# Reshaping a three-helix minibinder on a Leptospira protein

## The starting design and how it sits

The target is a DUF7079 domain-containing protein from Leptospira, and the binder is a 65-residue minibinder. Both the structures and the changes in binding described here were computed from models, and no experiment has tested them.

Target sequence: MKTSERTVLWVVFSELYLDTALQEEDYSRIALVIAKSPFSIEDAKRIDKYEVFPLLQWNLLSAGGIWDSFDHKWLVESISKSFERRGRFGHFVVKIFYFIFEWMHKDAWQRIQFAYDAQVRHNDLPK

Starting binder sequence: LPRNLRRLMAARGPQSNAVLENAYRKLKAMGFSEDQIDAIFEEALPMYRDFRGEDDESGPAASPR

Structure prediction before any mutation:
Amino acid sequence: MKTSERTVLWVVFSELYLDTALQEEDYSRIALVIAKSPFSIEDAKRIDKYEVFPLLQWNLLSAGGIWDSFDHKWLVESISKSFERRGRFGHFVVKIFYFIFEWMHKDAWQRIQFAYDAQVRHNDLPK
Amino acid sequence: LPRNLRRLMAARGPQSNAVLENAYRKLKAMGFSEDQIDAIFEEALPMYRDFRGEDDESGPAASPR
Repeated sequence: MKTSERTVLWVVFSELYLDTALQEEDYSRIALVIAKSPFSIEDAKRIDKYEVFPLLQWNLLSAGGIWDSFDHKWLVESISKSFERRGRFGHFVVKIFYFIFEWMHKDAWQRIQFAYDAQVRHNDLPK
Repeated sequence: LPRNLRRLMAARGPQSNAVLENAYRKLKAMGFSEDQIDAIFEEALPMYRDFRGEDDESGPAASPR
């Protein structure tokens, strides 16, 4: 996949790691970005899990984490660096930590999935 | 506590430490040995360092102020 298409997903998924509550309109907008992307929703979930989560989960584990938005340039550079350096054991460790912390993201992804399914079923995608 | 967990906890704040201690307990419950858990947290250190950043000019926050 093209790097620019993937970085669009990185930016939108970063919102899941802000120290603030998302609204239903946010989940719908995220779902629409996925639906317009060349990625399946299952691929999108893997991009979040293996590329965004390992970097940004620390914000949710910090007192007084970033609540507004992540800097886009920093985000793209840092995800790329973090993912590129990760070996096979690192990917295994990510799987384990995602399993341990999945409870923090399960509701958000259920809402995104629901909005995505509704959008695809009703042909809400632009031509 | 494993050495690399203590290093990670020392680099973070108290609220983060409680969550990391709970992660440690879950790893033990899953059957990992102390050496395996130490290796897991050793791998986590660079992930945290990537998030924290070393550059004052550029950081994770987009929001000025």

The starting design placed three helices and a C-terminal tail against the target. From helix 1, Leu8 and Arg12 lay against the target's Trp58. Helix 2 ran along the target's Phe99, Ile100 and Phe101, using Val19, Lys26, Leu27 and Met30. Helix 3 supplied the broadest surface. Ile40 and Phe41 met target residue Phe97, Met47 and Tyr48 met Trp58, and Phe51 filled a pocket lined by Leu55, Leu56, Trp58, Asn59 and Trp74. One polar spot stood out: Asp50 hydrogen-bonded to the target's Ser82 and formed a salt bridge with Arg85. Beyond the helices, tail residues Pro60 to Ser63 reached the target's Ile66 to Asp71.

## Helix faces and the C-terminal tail

The first variant, Ala23Phe + Glu43Leu, altered helices 2 and 3. Predicted affinity fell sharply, and the working design stayed as it was. Ala23 had only grazed the target's Ile100 and Phe101, while Glu43 had rested on Phe89, Gly90 and Val93. The model offered no reliable placement for the new side chains, so the contacts cannot say which mutation did the harm.

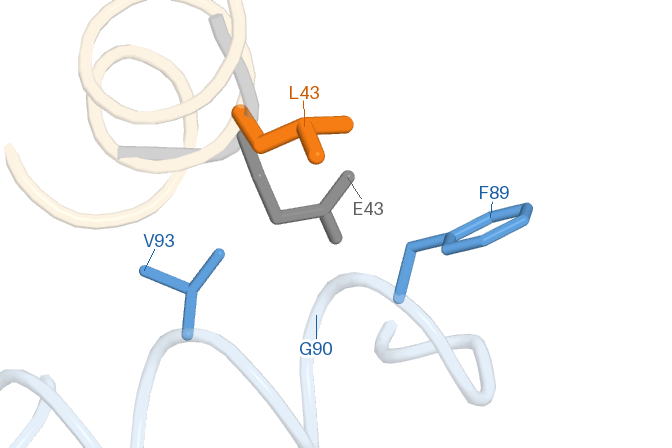
Close-up of Glu43Leu with the target's Phe89, Gly90 and Val93; the old side chain is gray, the new one orange and the target's residues blue. Each close-up shows one of several predicted models, with close polar atoms joined by dashes; only those that persist from model to model count as bonds in the text.

Next came Lys26Ala + Ala44Ser + Pro60Gly, touching helix 2, helix 3 and the tail. The result was a predicted loss, and the variant was set aside. Ala26 still met the target's Ile100, and Ser44 still met Trp58 and Phe97. Gly60, however, lost proline's contacts with Ile66, Phe70 and Trp74, along with a backbone-to-backbone hydrogen bond to Asp71. Smaller glycine probably offers less surface there, though the three mutations were not separated.

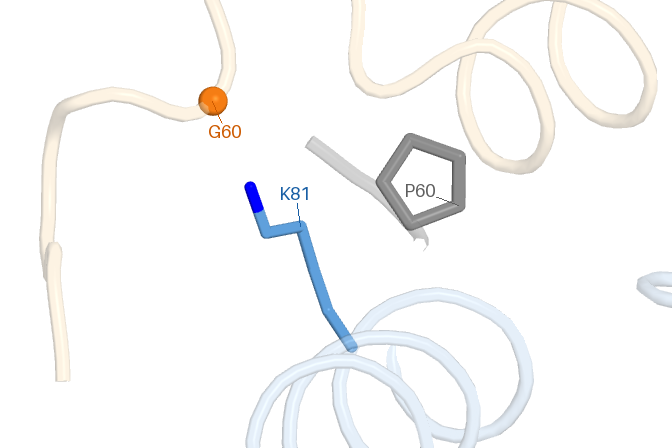
Close-up of Pro60Gly, the old binder laid onto the new pose, with the target's Lys81.

Leu8Arg + Met47Ile + Ala62Lys changed helix 1, helix 3 and the tail together. It was predicted to be severely harmful, so the working design was kept. Leu8 and Met47 had both covered the target's Trp58, and Ala62 had sat by Ser69, Phe70 and Asp71. No dependable new pose emerged. A charged arginine may suit Trp58 poorly, but the trio cannot be untangled.

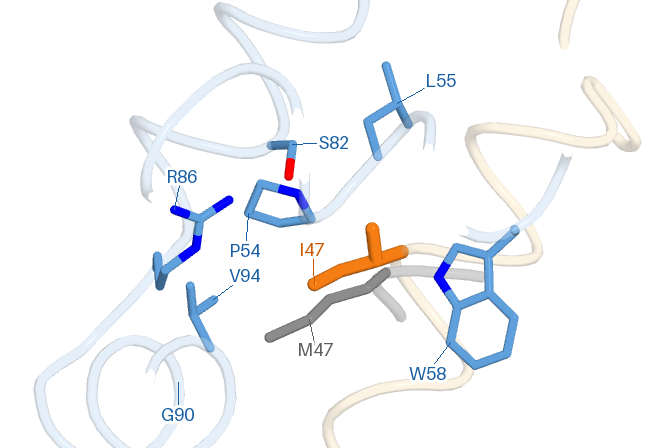
Close-up of Met47Ile with the target's Pro54, Leu55, Trp58, Ser82, Arg86, Gly90 and Val94.

Phe51Arg + Pro60Glu put charges at the end of helix 3 and in the tail. Predicted affinity fell, and neither mutation was carried forward. Phe51 had filled the target pocket between Leu55 and Trp74; Arg51 only brushed Trp74, and Glu60 held no lasting contact. The binder also shifted on the surface. Charged side chains probably fit this greasy region badly, although the pair was tested only together.

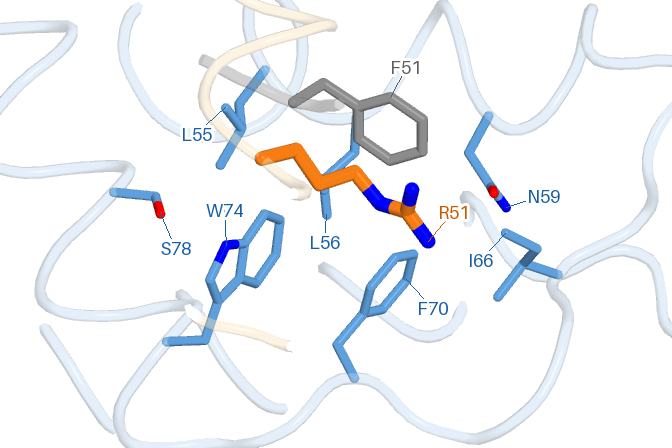
Close-up of Phe51Arg with the target's Leu55, Leu56, Asn59, Ile66, Phe70, Trp74 and Ser78.

## Helix 2's start and the far end of helix 3

Gln15Arg, near the start of helix 2, was predicted to be harmless, with no clear change either way, and the working design kept its glutamine. Gln15 had rested on the target's Ala63, whereas the side chain of Arg15 hydrogen-bonded to the backbone of Ser62. One modest contact seems to have replaced another.

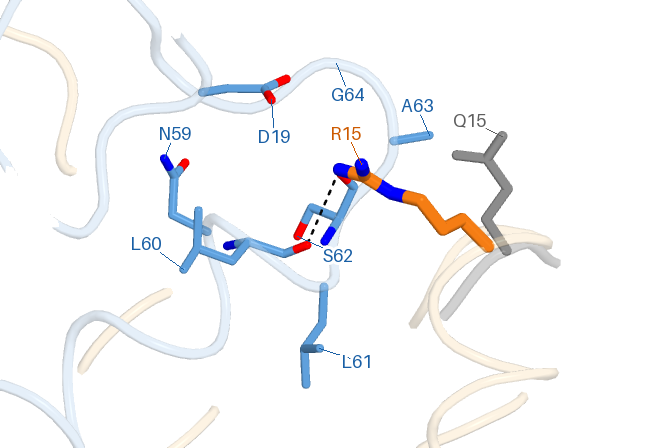
Close-up of Gln15Arg with the target's Asp19, Asn59, Leu60, Leu61, Ser62, Ala63 and Gly64.

Phe51Tyr + Ser58Tyr + Gly59His returned to the end of helix 3 and the loop after it. This variant brought a predicted loss and was not adopted. Tyr51 left the pocket around the target's Leu55, Leu56, Trp58 and Asn59 for Ile66, Phe70 and Trp74, and Pro60 lost its contacts with Ile66 and Phe70. Tyrosine's extra polar group may be unwelcome in the pocket, but the loop mutations could share the blame.

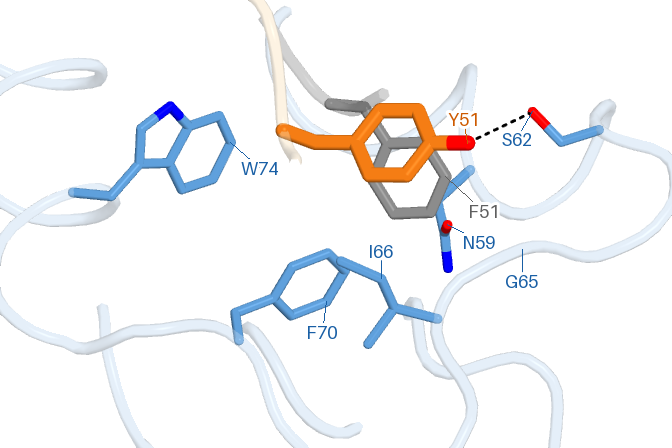
Close-up of Phe51Tyr, the old binder laid onto the new pose, with the target's Asn59, Ser62, Gly65, Ile66, Phe70 and Trp74.

Ala39Ser, early in helix 3, left predicted affinity about where it was, and the alanine was retained. Both residues lay against the target's Phe89. The two side chains are close in size, which probably explains why so little changed.

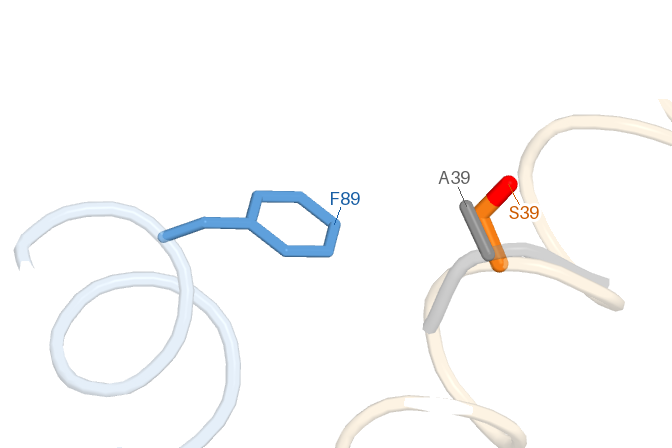
Close-up of Ala39Ser with the target's Phe89.

Met47Phe + Asp50Ser altered two neighbors on helix 3. Predicted affinity dropped steeply, and the working design was unchanged. Phe47 still met the target's Trp58 and Val94 and added Pro54, but Ser50 lost both the hydrogen bond to Ser82 and the salt bridge with Arg85. Phe51 also lost Leu55 and Leu56. Bulkier Phe47 may have disturbed its surroundings, yet the pair leaves the cause open.

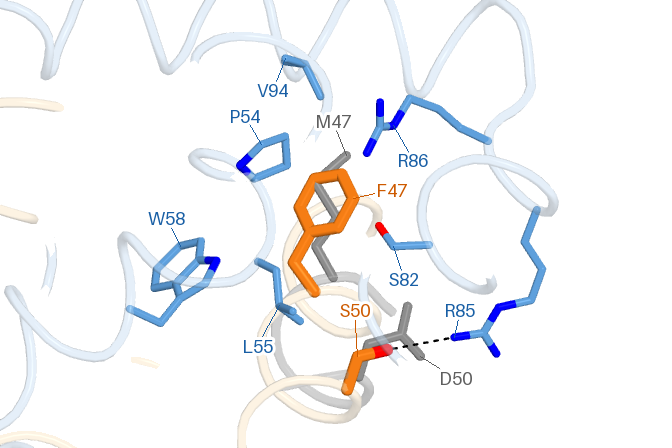
Close-up of Met47Phe and Asp50Ser with the target's Pro54, Leu55, Trp58, Ser82, Arg85, Arg86 and Val94.

## The tail and the tryptophan patch

Asp56Gly + Ser58Pro + Ser63His rewrote three positions after helix 3. Predicted affinity rose, and all three mutations entered the working design. The contacts do not explain this. Position 56 touched nothing steadily before or after, and position 58 merely grazed the target's Trp74. His63 gave up serine's hydrogen bond to Asp68, and Ala62 lost contacts with Phe70 and Asp71.

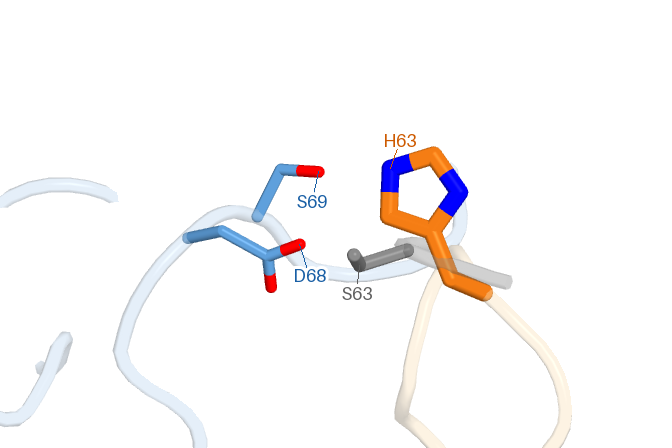
Close-up of Ser63His with the target's Asp68 and Ser69.

Leu8Gln + His63Phe was tested on this new working design. It was predicted to be harmful, and both positions reverted. Gln8 only skimmed the target's Trp58, where Leu8 had packed firmly, and Phe63 found no steady partner. Arg12 also lost its hydrogen bond to the backbone of Leu61. Polar glutamine is probably a weaker match for Trp58, though His63Phe may have contributed.

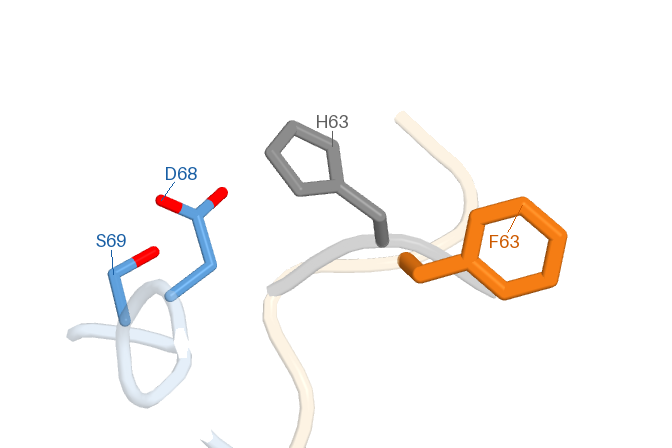
Close-up of His63Phe with the target's Asp68 and Ser69.

Leu8Trp + Ile40Trp + Gly59Phe brought large aromatic side chains to helix 1, helix 3 and the tail. The outcome was a large predicted loss, and the working design stood. Leu8 had covered the target's Trp58 and Ile40 had met Val93 and Phe97, but the new side chains could not be placed reliably. Too much bulk is a plausible cause, not an established one.

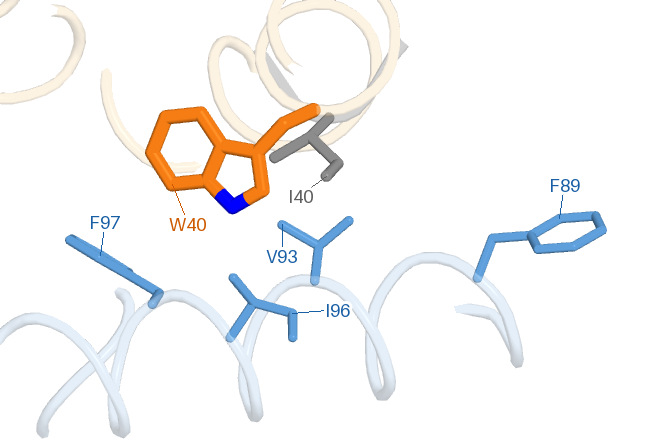
Close-up of Ile40Trp with the target's Phe89, Val93, Ile96 and Phe97.

Leu8Ile + Phe32Leu swapped greasy residues for others in helix 1 and in the loop between helices 2 and 3. Predicted affinity fell, so neither was kept. Ile8 still packed against the target's Trp58. Leu32, by contrast, lost Phe92 and Ile96, perhaps because it is smaller than phenylalanine and not aromatic. The pairing still prevents a firm assignment.

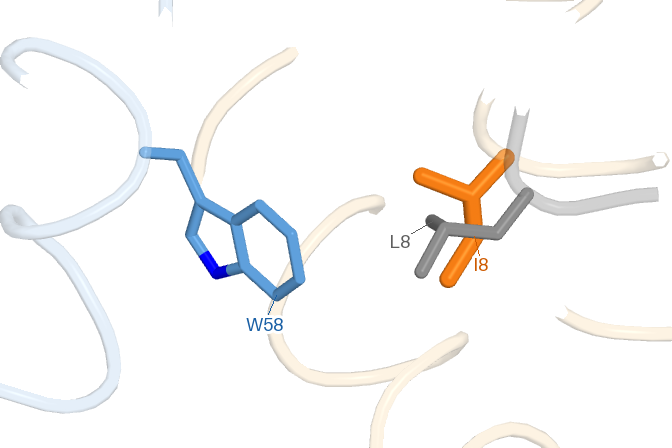
Close-up of Leu8Ile with the target's Trp58.

## Helix 3's middle, the phenylalanine ridge and the polar spot

Pro46Ala, within helix 3, gave a predicted gain and became part of the working design. Direct contacts do not account for it: Pro46 had barely reached the target's Arg85, Ala46 touched nothing steadily, and Glu43 and Met47 each lost a contact. Alanine generally suits a helix better than proline does, which may be the reason.

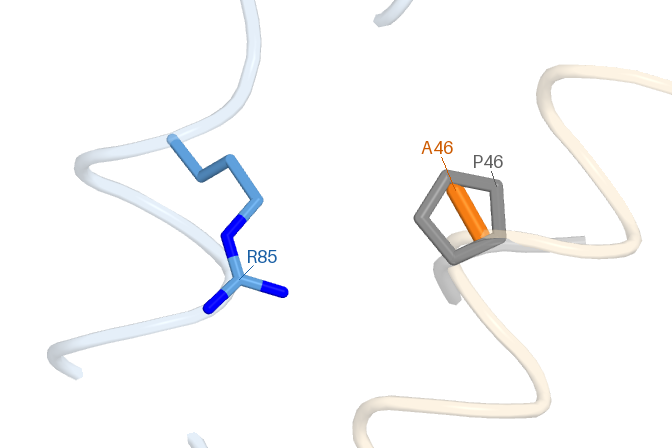
Close-up of Pro46Ala with the target's Arg85.

Ala23Val + Lys26Arg altered the face of helix 2. Predicted affinity rose again, and both mutations were carried forward. Val23 packed against the target's Phe97, Ile100 and Phe101, where Ala23 had only grazed the last two. Arg26 kept lysine's contact with Ile100 and added a side-chain hydrogen bond to that residue's backbone. The larger greasy side chain and the new bond both plausibly helped, but their shares are unknown.

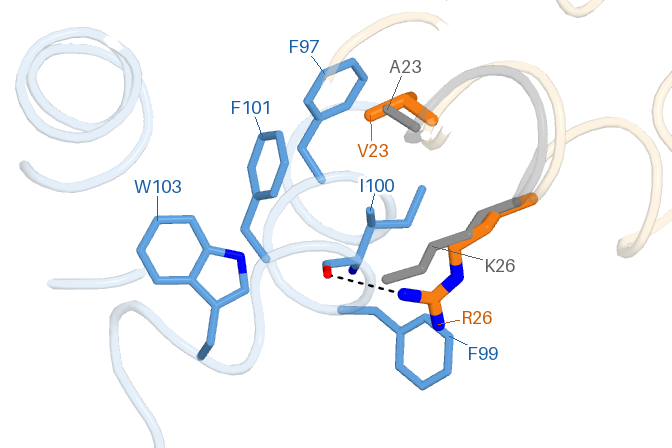
Close-up of Ala23Val and Lys26Arg with the target's Phe97, Phe99, Ile100, Phe101 and Trp103.

Asp50Val replaced the acid on helix 3 by itself. The change was predicted to be harmless, with no clear difference, and aspartate stayed. Val50 lost the hydrogen bond to the target's Ser82 and the salt bridge with Arg85, but packed against Leu55, Ser78, Lys81 and Ser82. The greasy contacts may have offset the polar ones.

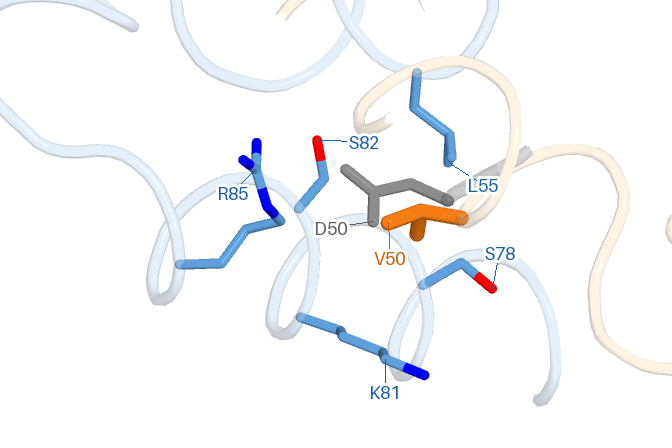
Close-up of Asp50Val with the target's Leu55, Ser78, Lys81, Ser82 and Arg85.

Ala46Leu + Tyr48Val + Asp50Gln changed three positions on helix 3. Predicted affinity fell heavily, and the working design was preserved. Gln50 kept the hydrogen bond to the target's Ser82 but, being uncharged, not the salt bridge with Arg85. Val48 still met Trp58, while Leu8 lost it and Glu43 lost its own salt bridge with Arg85. No single mutation can be held responsible.

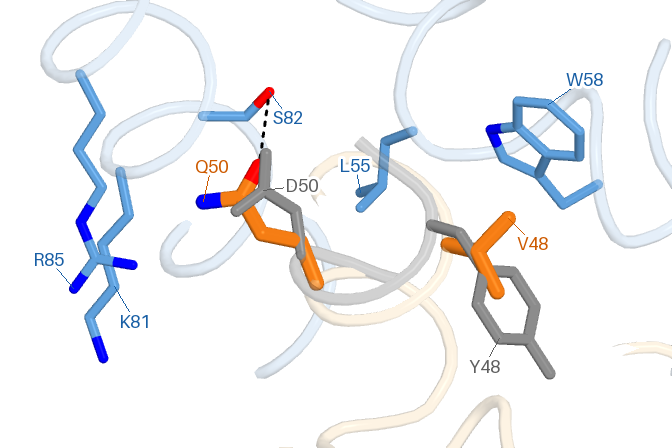
Close-up of Tyr48Val and Asp50Gln with the target's Leu55, Trp58, Lys81, Ser82 and Arg85.

Leu8Glu tested a negative charge on helix 1, alone. It produced a predicted loss, and leucine remained. Glu8 had no steady contact in place of leucine's packing on the target's Trp58, and Arg12 lost its hydrogen bond to the backbone of Leu61. A charged side chain is probably a poor partner for the largely greasy Trp58.

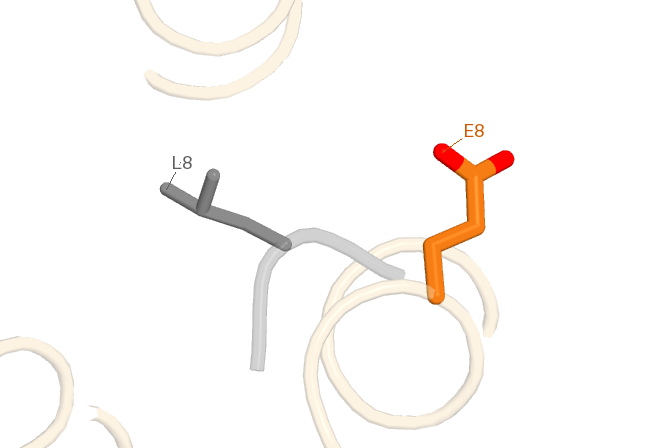
Close-up of Leu8Glu, the old binder laid onto the new pose, with no target residue close enough to be drawn.

## What this target wants from a binder

The best design overall combined Ala23Val, Lys26Arg, Pro46Ala, Asp56Gly, Ser58Pro and Ser63His. Its predicted affinity was far above that of the starting design.

Final binder sequence: LPRNLRRLMAARGPQSNAVLENVYRRLKAMGFSEDQIDAIFEEALAMYRDFRGEDGEPGPAAHPR

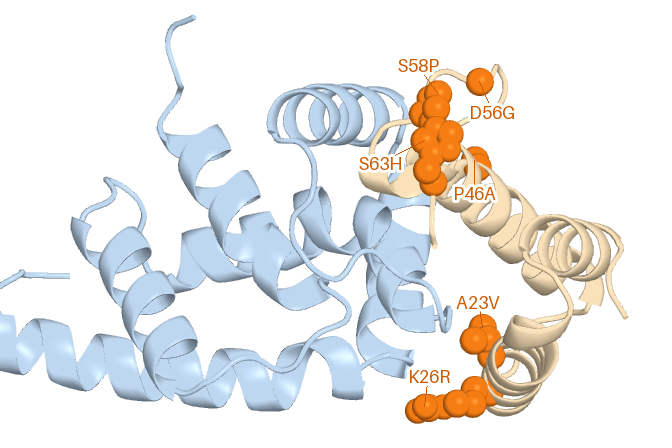
The whole final complex, target pale blue and binder pale orange, with the side chains that differ from the start as orange spheres.

The predictions favor a greasy binder surface around the target's Trp58. Leucine at position 8 is the best supported choice, since glutamate alone was harmful there; arginine, glutamine, tryptophan and isoleucine also failed, but only alongside other mutations. Met47 and Phe51 likewise outlasted every replacement tried, always in combinations.

Along the target's Phe97 to Phe101, the predictions favor a mid-sized greasy residue at position 23 and arginine at 26, credited as a pair. Phenylalanine at 23 may be too large, although it was tested only with Glu43Leu. Phe32 and Ile40 look worth keeping, with similar doubt.

Near Ser82 and Arg85, aspartate at position 50 makes attractive polar contacts, yet valine matched it in isolation, so those contacts do not appear essential. Alanine is favored at 46, while positions 15 and 39 tolerate the single changes tried. In the tail, Pro60 is the safer choice over glycine or glutamate, and the helpful trio at 56, 58 and 63 is best kept together until its members are tested apart. Above all, the predictions advise against placing charge opposite Trp58 from position 8, and suggest caution with extra bulk on already packed helices.